# Reading a Nanobody Interface: Notes on Binding Myoferlin

## The target and its site

The target is human myoferlin, a membrane-associated protein; the chain used here may be just one of its domains. The binder is a nanobody, a single antibody domain that reaches its target mainly through three loops, CDR1 to CDR3. Both chains are numbered sequentially from their first residue.

Target: IDPFTADAGHTEFTDEVYQNESRYPGGDWKPAEDTYTDANGDKAASPSELTCPPGWEWEDDAWSYDINRAVDEKGWEYGITIPPDHKPKSWVAAEKMYHTHRRRRLVRKRKKDLTQTASSTAR

Starting binder: QVQLQESGGGLVQAGGSLRLSCTASGRTFSDFMMGWFRQAPGKDREFVAAIFGNGGIIDNAGSVKGRFTISRDNAKNTVYLQMNSLKPEDTAVYYCAALDMRRRPSNPGFKYWGQGTQVTVSS

Computed backbone of the complex, before any changes:
Amino acid sequence: IDPFTADAGHTEFTDEVYQNESRYPGGDWKPAEDTYTDANGDKAASPSELTCPPGWEWEDDAWSYDINRAVDEKGWEYGITIPPDHKPKSWVAAEKMYHTHRRRRLVRKRKKDLTQTASSTAR
Amino acid sequence: QVQLQESGGGLVQAGGSLRLSCTASGRTFSDFMMGWFRQAPGKDREFVAAIFGNGGIIDNAGSVKGRFTISRDNAKNTVYLQMNSLKPEDTAVYYCAALDMRRRPSNPGFKYWGQGTQVTVSS
Repeated sequence: IDPFTADAGHTEFTDEVYQNESRYPGGDWKPAEDTYTDANGDKAASPSELTCPPGWEWEDDAWSYDINRAVDEKGWEYGITIPPDHKPKSWVAAEKMYHTHRRRRLVRKRKKDLTQTASSTAR
Repeated sequence: QVQLQESGGGLVQAGGSLRLSCTASGRTFSDFMMGWFRQAPGKDREFVAAIFGNGGIIDNAGSVKGRFTISRDNAKNTVYLQMNSLKPEDTAVYYCAALDMRRRPSNPGFKYWGQGTQVTVSS
């Protein structure tokens, strides 16, 4: 990235993590065994463990739920596990009694610290 | 650990009826919530209906409401799906599935599945 022509799209990034919950049908939702995952369902660090990478600073003050998706009013989407990988293959916004899994997307924007990057490369 | 085997699939004309059966072997049948799912070519597996050990029923009101009826005979370890007023869009492989309700597992879901039975509805 050229620091003199830095574009907002080239110097910004949105981190994401999914919060996962599970239940027996009709029961109370509880944190899933892998409570935080990436979009593929693979285990990921919790929001509290995620620190801004070197050379970057958080633009957003906190993690927030992404409700600008096909999700319910609290950001949840619902599914069931299907073989062979035992991960939901599809998600819906409307909770039904037979759903055993739900997840919601947390996001936080960060921006590149161009002053620190420029200092590091001041040759 | 339970083994599931579907039967009763086949070719049927639109407007016709078909009854699917799924026989369970292994552990006590009444401990399982039994379900029917379907998958048309190129589509995700779709929930059709489920029935608790005590006879309570859940169905997919959107696509099959009023046309399909799930039932079970615990003495025969068998769950049924009565399909009436069949339409060509009901063409799919139909899967029987089971969810163990005896205890709270760390990752609940429909864990046991049959191999599926083909249903083809001709116009």

Every structure and every binding outcome below was computed; nothing was measured at the bench.

The site on the target combined strand residues (S22, R23, I80, T81, I82, H86, T100, H101) with loop residues (Y24, P25, A32, E33, P83, S90, M97, Y98). It was a mixed surface: greasy and aromatic patches, a few polar groups, a basic R23 and an acidic E33.

In the starting model, binder CDR3 residues L99, R104, P105 and P108 lay against target Y24. Binder M33 (CDR1) met P25, while F52 and I58 (CDR2) covered M97. Framework residues F37, R45, F47 and W113 rested on I80, I82, Y98 and P83.

Each design below changed the current lead, meaning the best design so far.

## The far end of CDR3, and CDR2

The first design made one swap, F110W, late in CDR3. The old F110 only grazed target T81. Introduced into the starting binder, F110W produced a predicted gain in binding, and it became the current lead. W110 now lay on I80, its backbone hydrogen-bonded to T81, and its side chain hydrogen-bonded to the backbone of Y98. Tryptophan probably helped by pairing a broad aromatic surface with a polar group, which phenylalanine lacks.

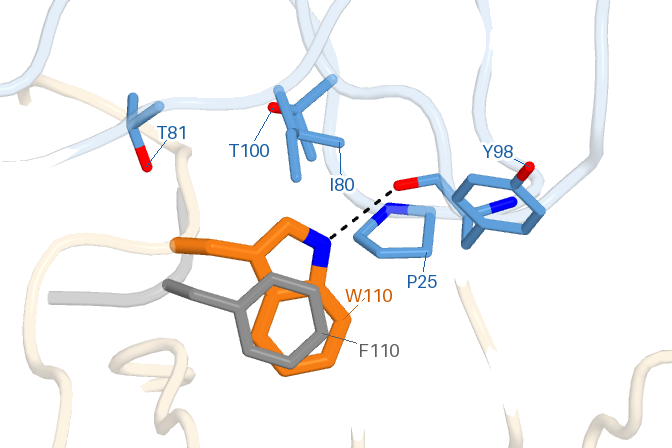
Close-up of F110W, with the old side chain in gray, the new one in orange and target residues P25, I80, T81, Y98 and T100 in blue. Throughout, dashed lines are the polar contacts of just the one model drawn; the text counts only contacts that most of the models share.

The next design combined F52L and I57G in CDR2 with G109I in CDR3. F52 touched P25 lightly, I57 had no lasting contact, and G109 brushed T81 and T100. Where these three were made, predicted affinity slipped badly, and the lead stayed put. The model offered no trustworthy placement, so neither the new contacts nor the guilty swap can be read.

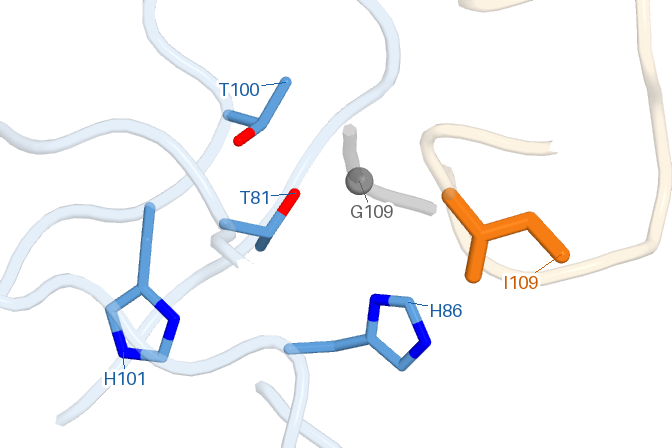
Close-up of G109I, with target residues T81, H86, T100 and H101.

## The Y24 corner: position 108

P108, in CDR3, sat against target S22, R23 and Y24. One design made the single swap P108D. In this variant, recognition of the target was predicted to be poorer, and the lead was kept. D108 gave up all three packing contacts for a backbone hydrogen bond to T81, and W110 moved from I80 to P25. A small charged side chain probably could not replace proline's nonpolar surface beside Y24.

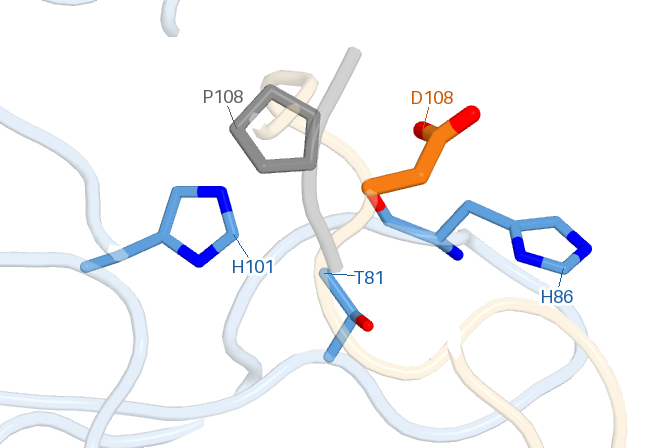
Close-up of P108D, the old binder laid onto the new pose, with target residues T81, H86 and H101.

Another design paired P108E with N107S. N107, at the loop's tip, had only skimmed E33. The thing to know about this pair is that it was predicted to weaken the interaction, so the lead held. E108 also swapped its packing for a backbone hydrogen bond to T81, while S107 made only light contact with T81, H86 and H101. R45 and P105 gained packing on I82 and R23, apparently too little to compensate.

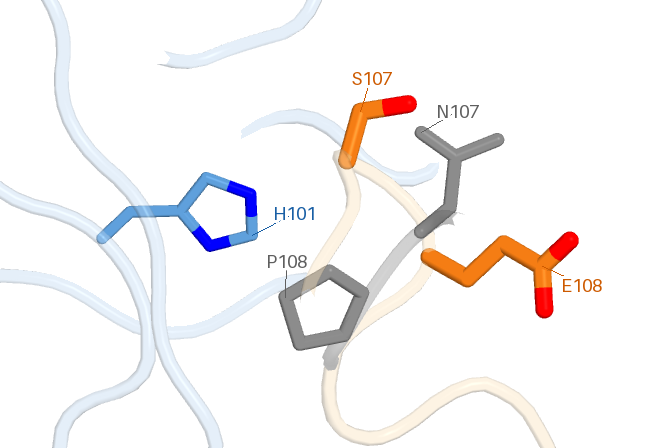
Close-up of P108E and N107S, the old binder laid onto the new pose, with target residue H101.

## The first half of CDR3

The following design joined D100E and R103Q. D100 lightly touched Y24, and R103 had no steady partner in the lead. Introduced together, they produced a predicted gain in binding and were carried forward. Yet E100 still only touched Y24, and Q103 still had no steady partner. The contacts do not explain the gain, and the two swaps cannot be told apart.

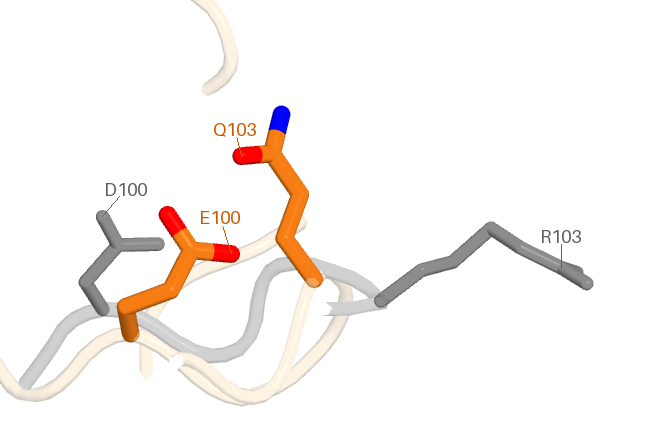
Close-up of D100E and R103Q, with no target residue close enough to be drawn.

Next came R104V, P108R and G109S. R104 and P108 both lay on Y24, and G109 grazed T81, T100 and H101. Where this trio was made, predicted affinity slipped a long way, and the lead stayed. No reliable pose emerged. R108 would place a positive charge near target R23, which may have contributed, but nothing isolates it.

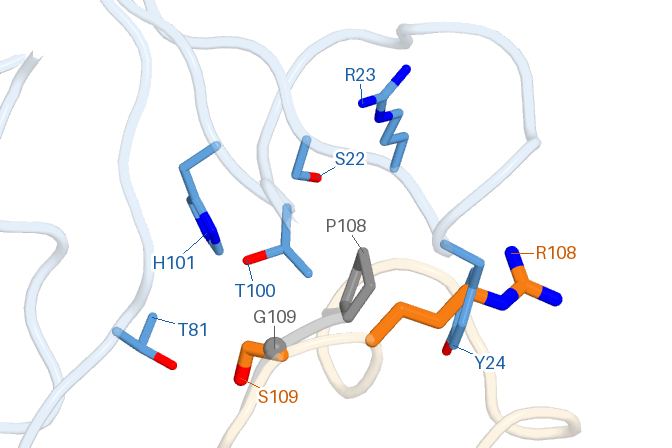
Close-up of P108R and G109S, the variant laid onto the earlier design's pose, with target residues S22, R23, Y24, T81, T100 and H101.

A gentler-looking set was L99I, R104K and P108Q. L99 covered Y24 and P25, R104 covered Y24, and P108 kept its three partners. In this variant, recognition was predicted to be poorer, and the lead remained. I99 kept only P25, K104 lost its steady contact, and Q108 kept R23 and Y24 but not S22. New backbone hydrogen bonds ran from Q103 to Y24 and from P105 and S106 to S22. The lost packing probably outweighed them.

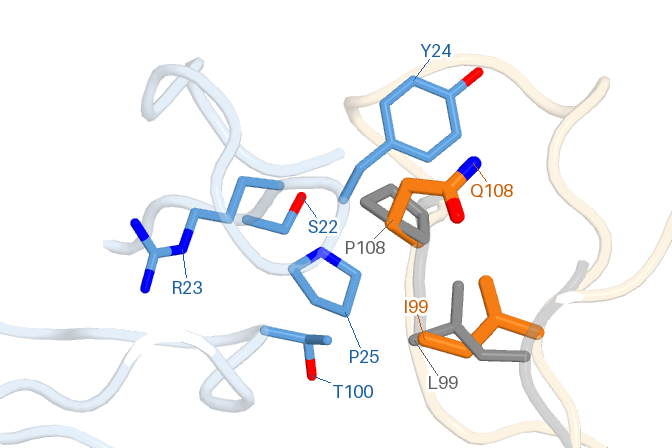
Close-up of P108Q and L99I, with target residues S22, R23, Y24, P25 and T100.

Then L99Y and R104W put two large aromatics where L99 and R104 had met Y24. The thing to know about this pair is that it was predicted to weaken the interaction severely; the lead was unchanged. With no dependable pose, the reason stays open, though crowding by the added bulk is possible.

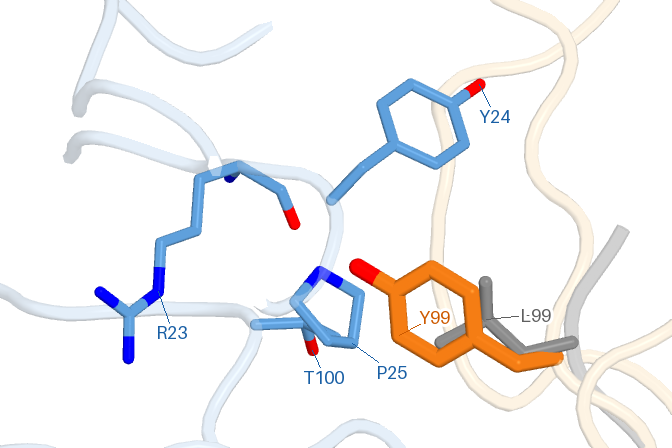
Close-up of L99Y, the variant laid onto the earlier design's pose, with target residues R23, Y24, P25 and T100.

## The middle of CDR3

P105 hydrogen-bonded to Y24 through its backbone. Introduced alone into the lead, P105A produced a predicted loss in binding, so proline stayed. A105 kept that bond and even packed against Y24, and K111 gained a backbone hydrogen bond to H86, but R104 lost its packing on Y24. Alanine is less rigid than proline, so a looser loop is a reasonable guess.

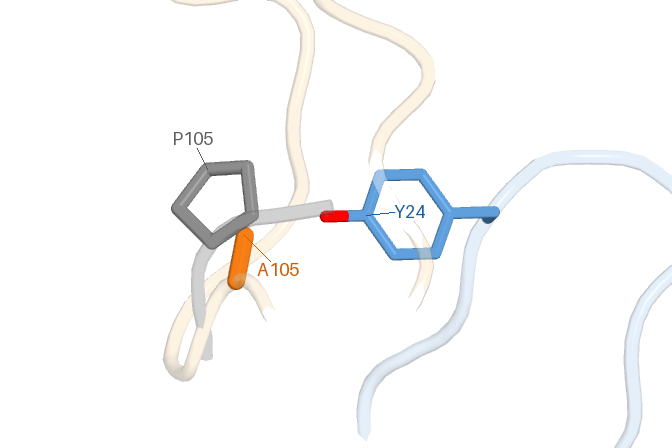
Close-up of P105A, with target residue Y24.

Another design made L99G, R104A and K111Y. L99 lay on Y24 and P25, R104 on Y24, and K111 merely brushed T81 and H86. Where these swaps were made, predicted affinity slipped, and the lead stood. G99 lost its contacts, although A104 still met Y24, Y111 covered T81 and H86, and I58 reached Y98. The missing leucine surface may have cost more than the new tyrosine returned.

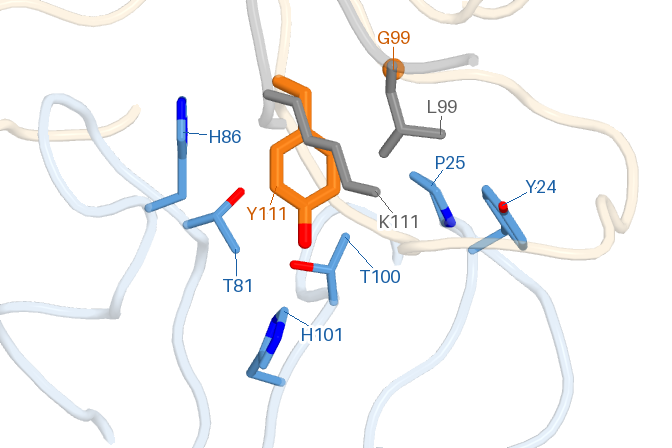
Close-up of K111Y and L99G, with target residues Y24, P25, T81, H86, T100 and H101.

P105L, N107P and P108D were tried together. P105 held Y24 by its backbone, N107 hydrogen-bonded to E33, and P108 packed on S22, R23 and Y24. In this variant, recognition was predicted to be far poorer, and the lead was retained. The binder settled in a different pose: L105 lay on E95, while P107 and D108 found no steady partners. Proline's side chain cannot replace asparagine's hydrogen bond, one likely part of the loss.

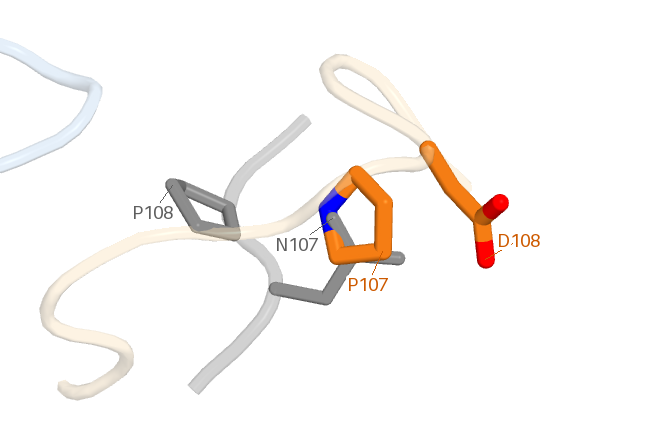
Close-up of P108D and N107P, the old binder laid onto the new pose, with no target residue close enough to be drawn.

P108L then tested a greasy replacement by itself. The thing to know about it is that it was predicted to weaken the interaction greatly, so P108 stayed. Yet L108 still covered S22, R23 and Y24. Q103 and S106 gained contacts with Y24 and E33, while D44 lost S90 and R104 lost Y24. Nonpolar surface alone was evidently not enough; proline's rigidity may matter too.

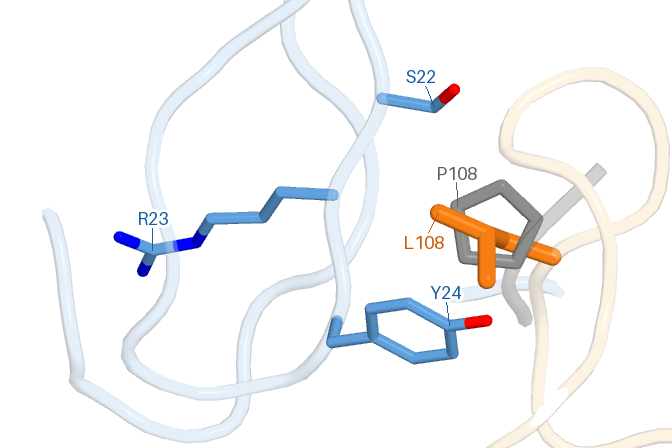
Close-up of P108L, with target residues S22, R23 and Y24.

## CDR1 and the two ends of CDR3

The next design joined M33I in CDR1 with Q103R and W110F. M33 rested on P25, Q103 had no steady contact, and W110 held I80, T81 and the backbone of Y98. Introduced into the lead, the trio produced a predicted loss in binding and was dropped. I33 kept P25, and R103 remained without a steady partner. F110 kept only the backbone bond to T81, consistent with its lack of a polar side-chain group.

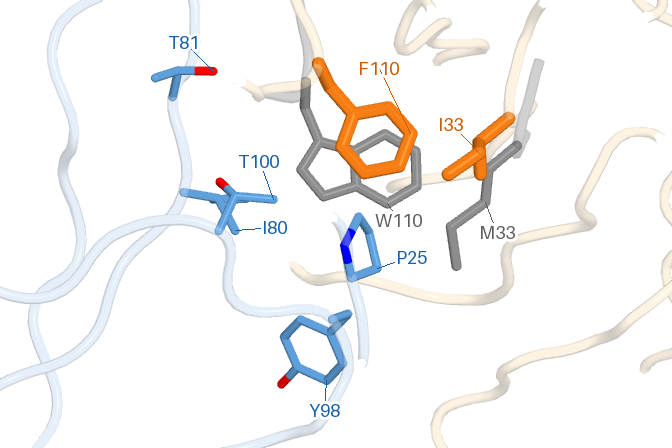
Close-up of W110F and M33I, with target residues P25, I80, T81, Y98 and T100.

S106R and G109S followed. S106 lightly touched Y24; G109 grazed T81, T100 and H101. Where both were made, predicted affinity slipped sharply, and the lead remained. S109 hydrogen-bonded to H86 and packed there, but the pose shifted and W110 lost its hydrogen bonds to T81 and Y98. The new side chains may have displaced the loop.

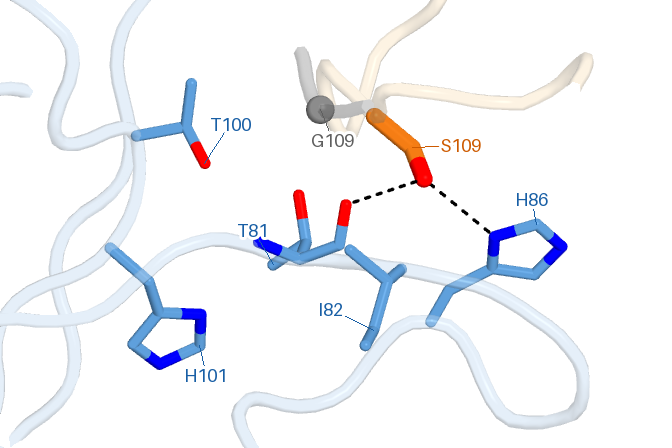
Close-up of G109S, with target residues T81, I82, H86, T100 and H101.

S106L, N107I and P108E came next. S106 touched Y24, N107 hydrogen-bonded to E33, and P108 lay on S22, R23 and Y24. In this variant, recognition was predicted to be much poorer, leaving the lead in place. No pose could be trusted, but isoleucine cannot make asparagine's side-chain hydrogen bond.

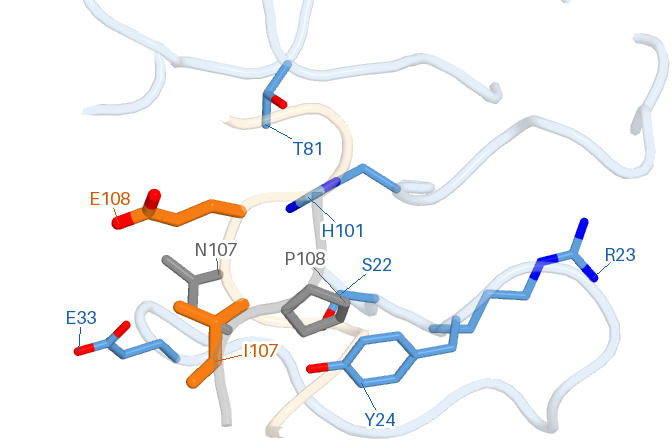
Close-up of P108E and N107I, the variant laid onto the earlier design's pose, with target residues S22, R23, Y24, E33, T81 and H101.

Another design made M33R, L99F and P108G. M33 met P25, L99 met Y24 and P25, and P108 kept its usual trio. The thing to know about this set is that it was predicted to weaken the interaction strongly, and the lead stayed. R33 reached Y24 and the backbone of P25, and F99 kept both partners, but G108 held nothing steadily and W110 left I80 as the pose shifted. Glycine offers neither proline's surface nor its stiffness.

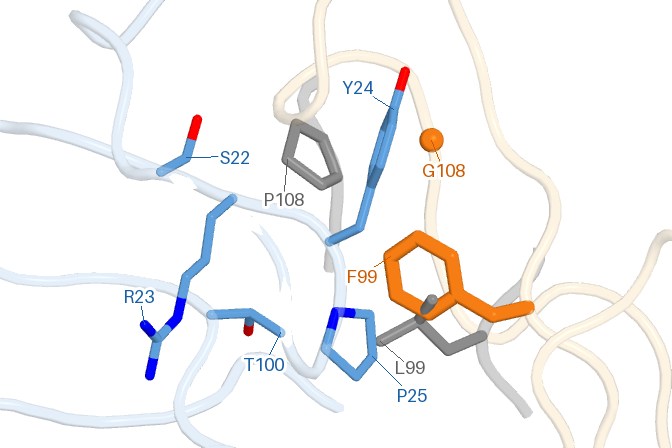
Close-up of L99F and P108G, with target residues S22, R23, Y24, P25 and T100.

M33I, L99E and R104M again touched the P25 and Y24 contacts. Introduced into the lead, they produced a large predicted loss in binding and were set aside. In a different pose, I33 made only light contacts, E99 lay on M97, and M104 had no steady partner. A charged glutamate probably suited leucine's nonpolar setting poorly.

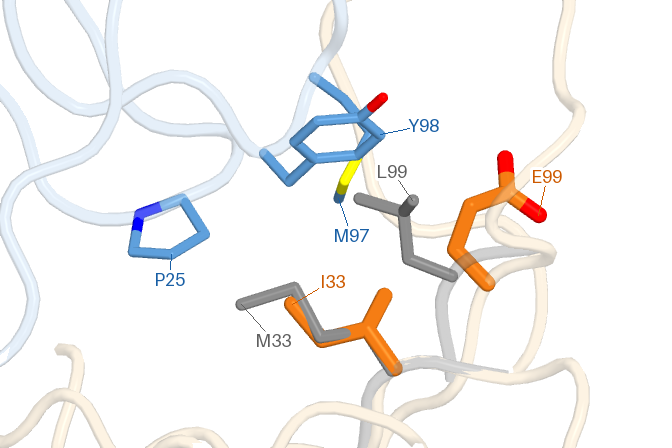
Close-up of L99E and M33I, the old binder laid onto the new pose, with target residues P25, M97 and Y98.

## CDR2 and the tip of CDR3

This design combined I58V in CDR2 with S106P and N107E at the tip of CDR3. I58 lay on M97, S106 brushed Y24, and N107 hydrogen-bonded to E33. Where the three were made, predicted affinity climbed, and they joined the lead. V58 kept M97, and P106 had no steady partner. E107 hydrogen-bonded to S22, H101 and the backbone of E33, and packed on A32 and E33. Those polar contacts probably helped, despite the like charge of E33 nearby and the loss of Y24 packing by L99 and R104.

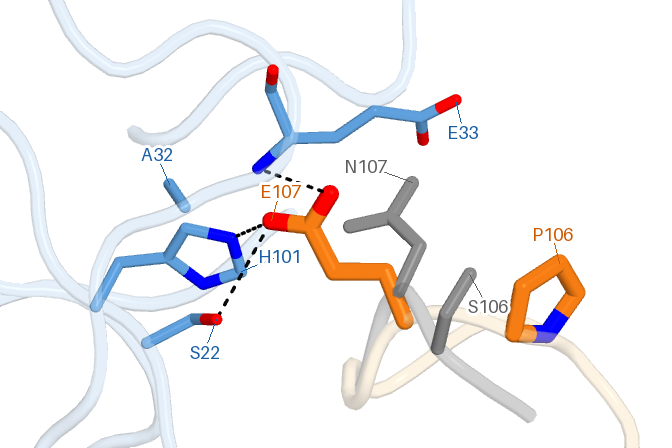
Close-up of N107E and S106P, with target residues S22, A32, E33 and H101.

That design finished as the overall best, with predicted binding far better than the start. It carries I58V, D100E, R103Q, S106P, N107E and F110W.

Final binder: QVQLQESGGGLVQAGGSLRLSCTASGRTFSDFMMGWFRQAPGKDREFVAAIFGNGGIVDNAGSVKGRFTISRDNAKNTVYLQMNSLKPEDTAVYYCAALEMRQRPPEPGWKYWGQGTQVTVSS

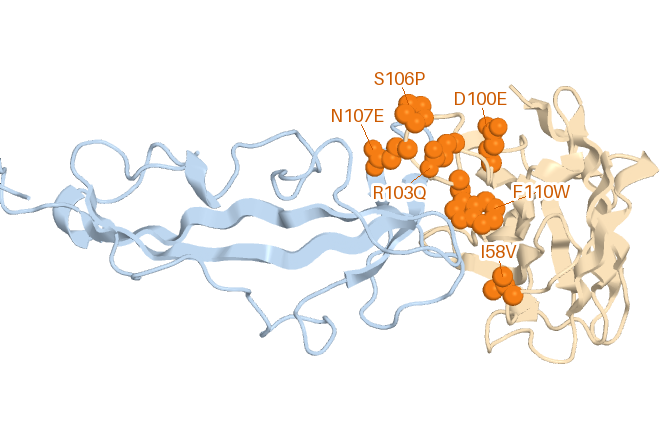
The whole final complex, target in pale blue and binder in pale orange, with side chains that differ from the start shown as orange spheres.

## What this target wants from a binder

The predictions favor a nonpolar base with a few well-placed polar contacts. Framework F37 and W113 cover the I80 to P83 patch, F47 meets Y98, and F52 and V58 meet M97. These positions want greasy or aromatic side chains.

At 110, tryptophan is the best-supported choice: alone it improved on phenylalanine, and the return to phenylalanine came in a weaker mixed design. At 108, keep proline. Aspartate and leucine each failed to match it alone, and every other replacement came in a weaker combination. At 105, proline was favored over alanine in a direct test.

M33 and L99 suit the nonpolar surface at P25, though their replacements were tried only in mixtures. Changes at R104 also came only in weaker mixtures, yet the final design lost that residue's packing on Y24, so the contact seems dispensable. Glutamate at 107 looks promising for reaching S22 and H101, but it arrived with two other swaps and sits close to E33.

Avoid trading the proline at 108 for charge or flexibility, and be wary of adding a side chain at G109, since both versions tried there came in much weaker combinations.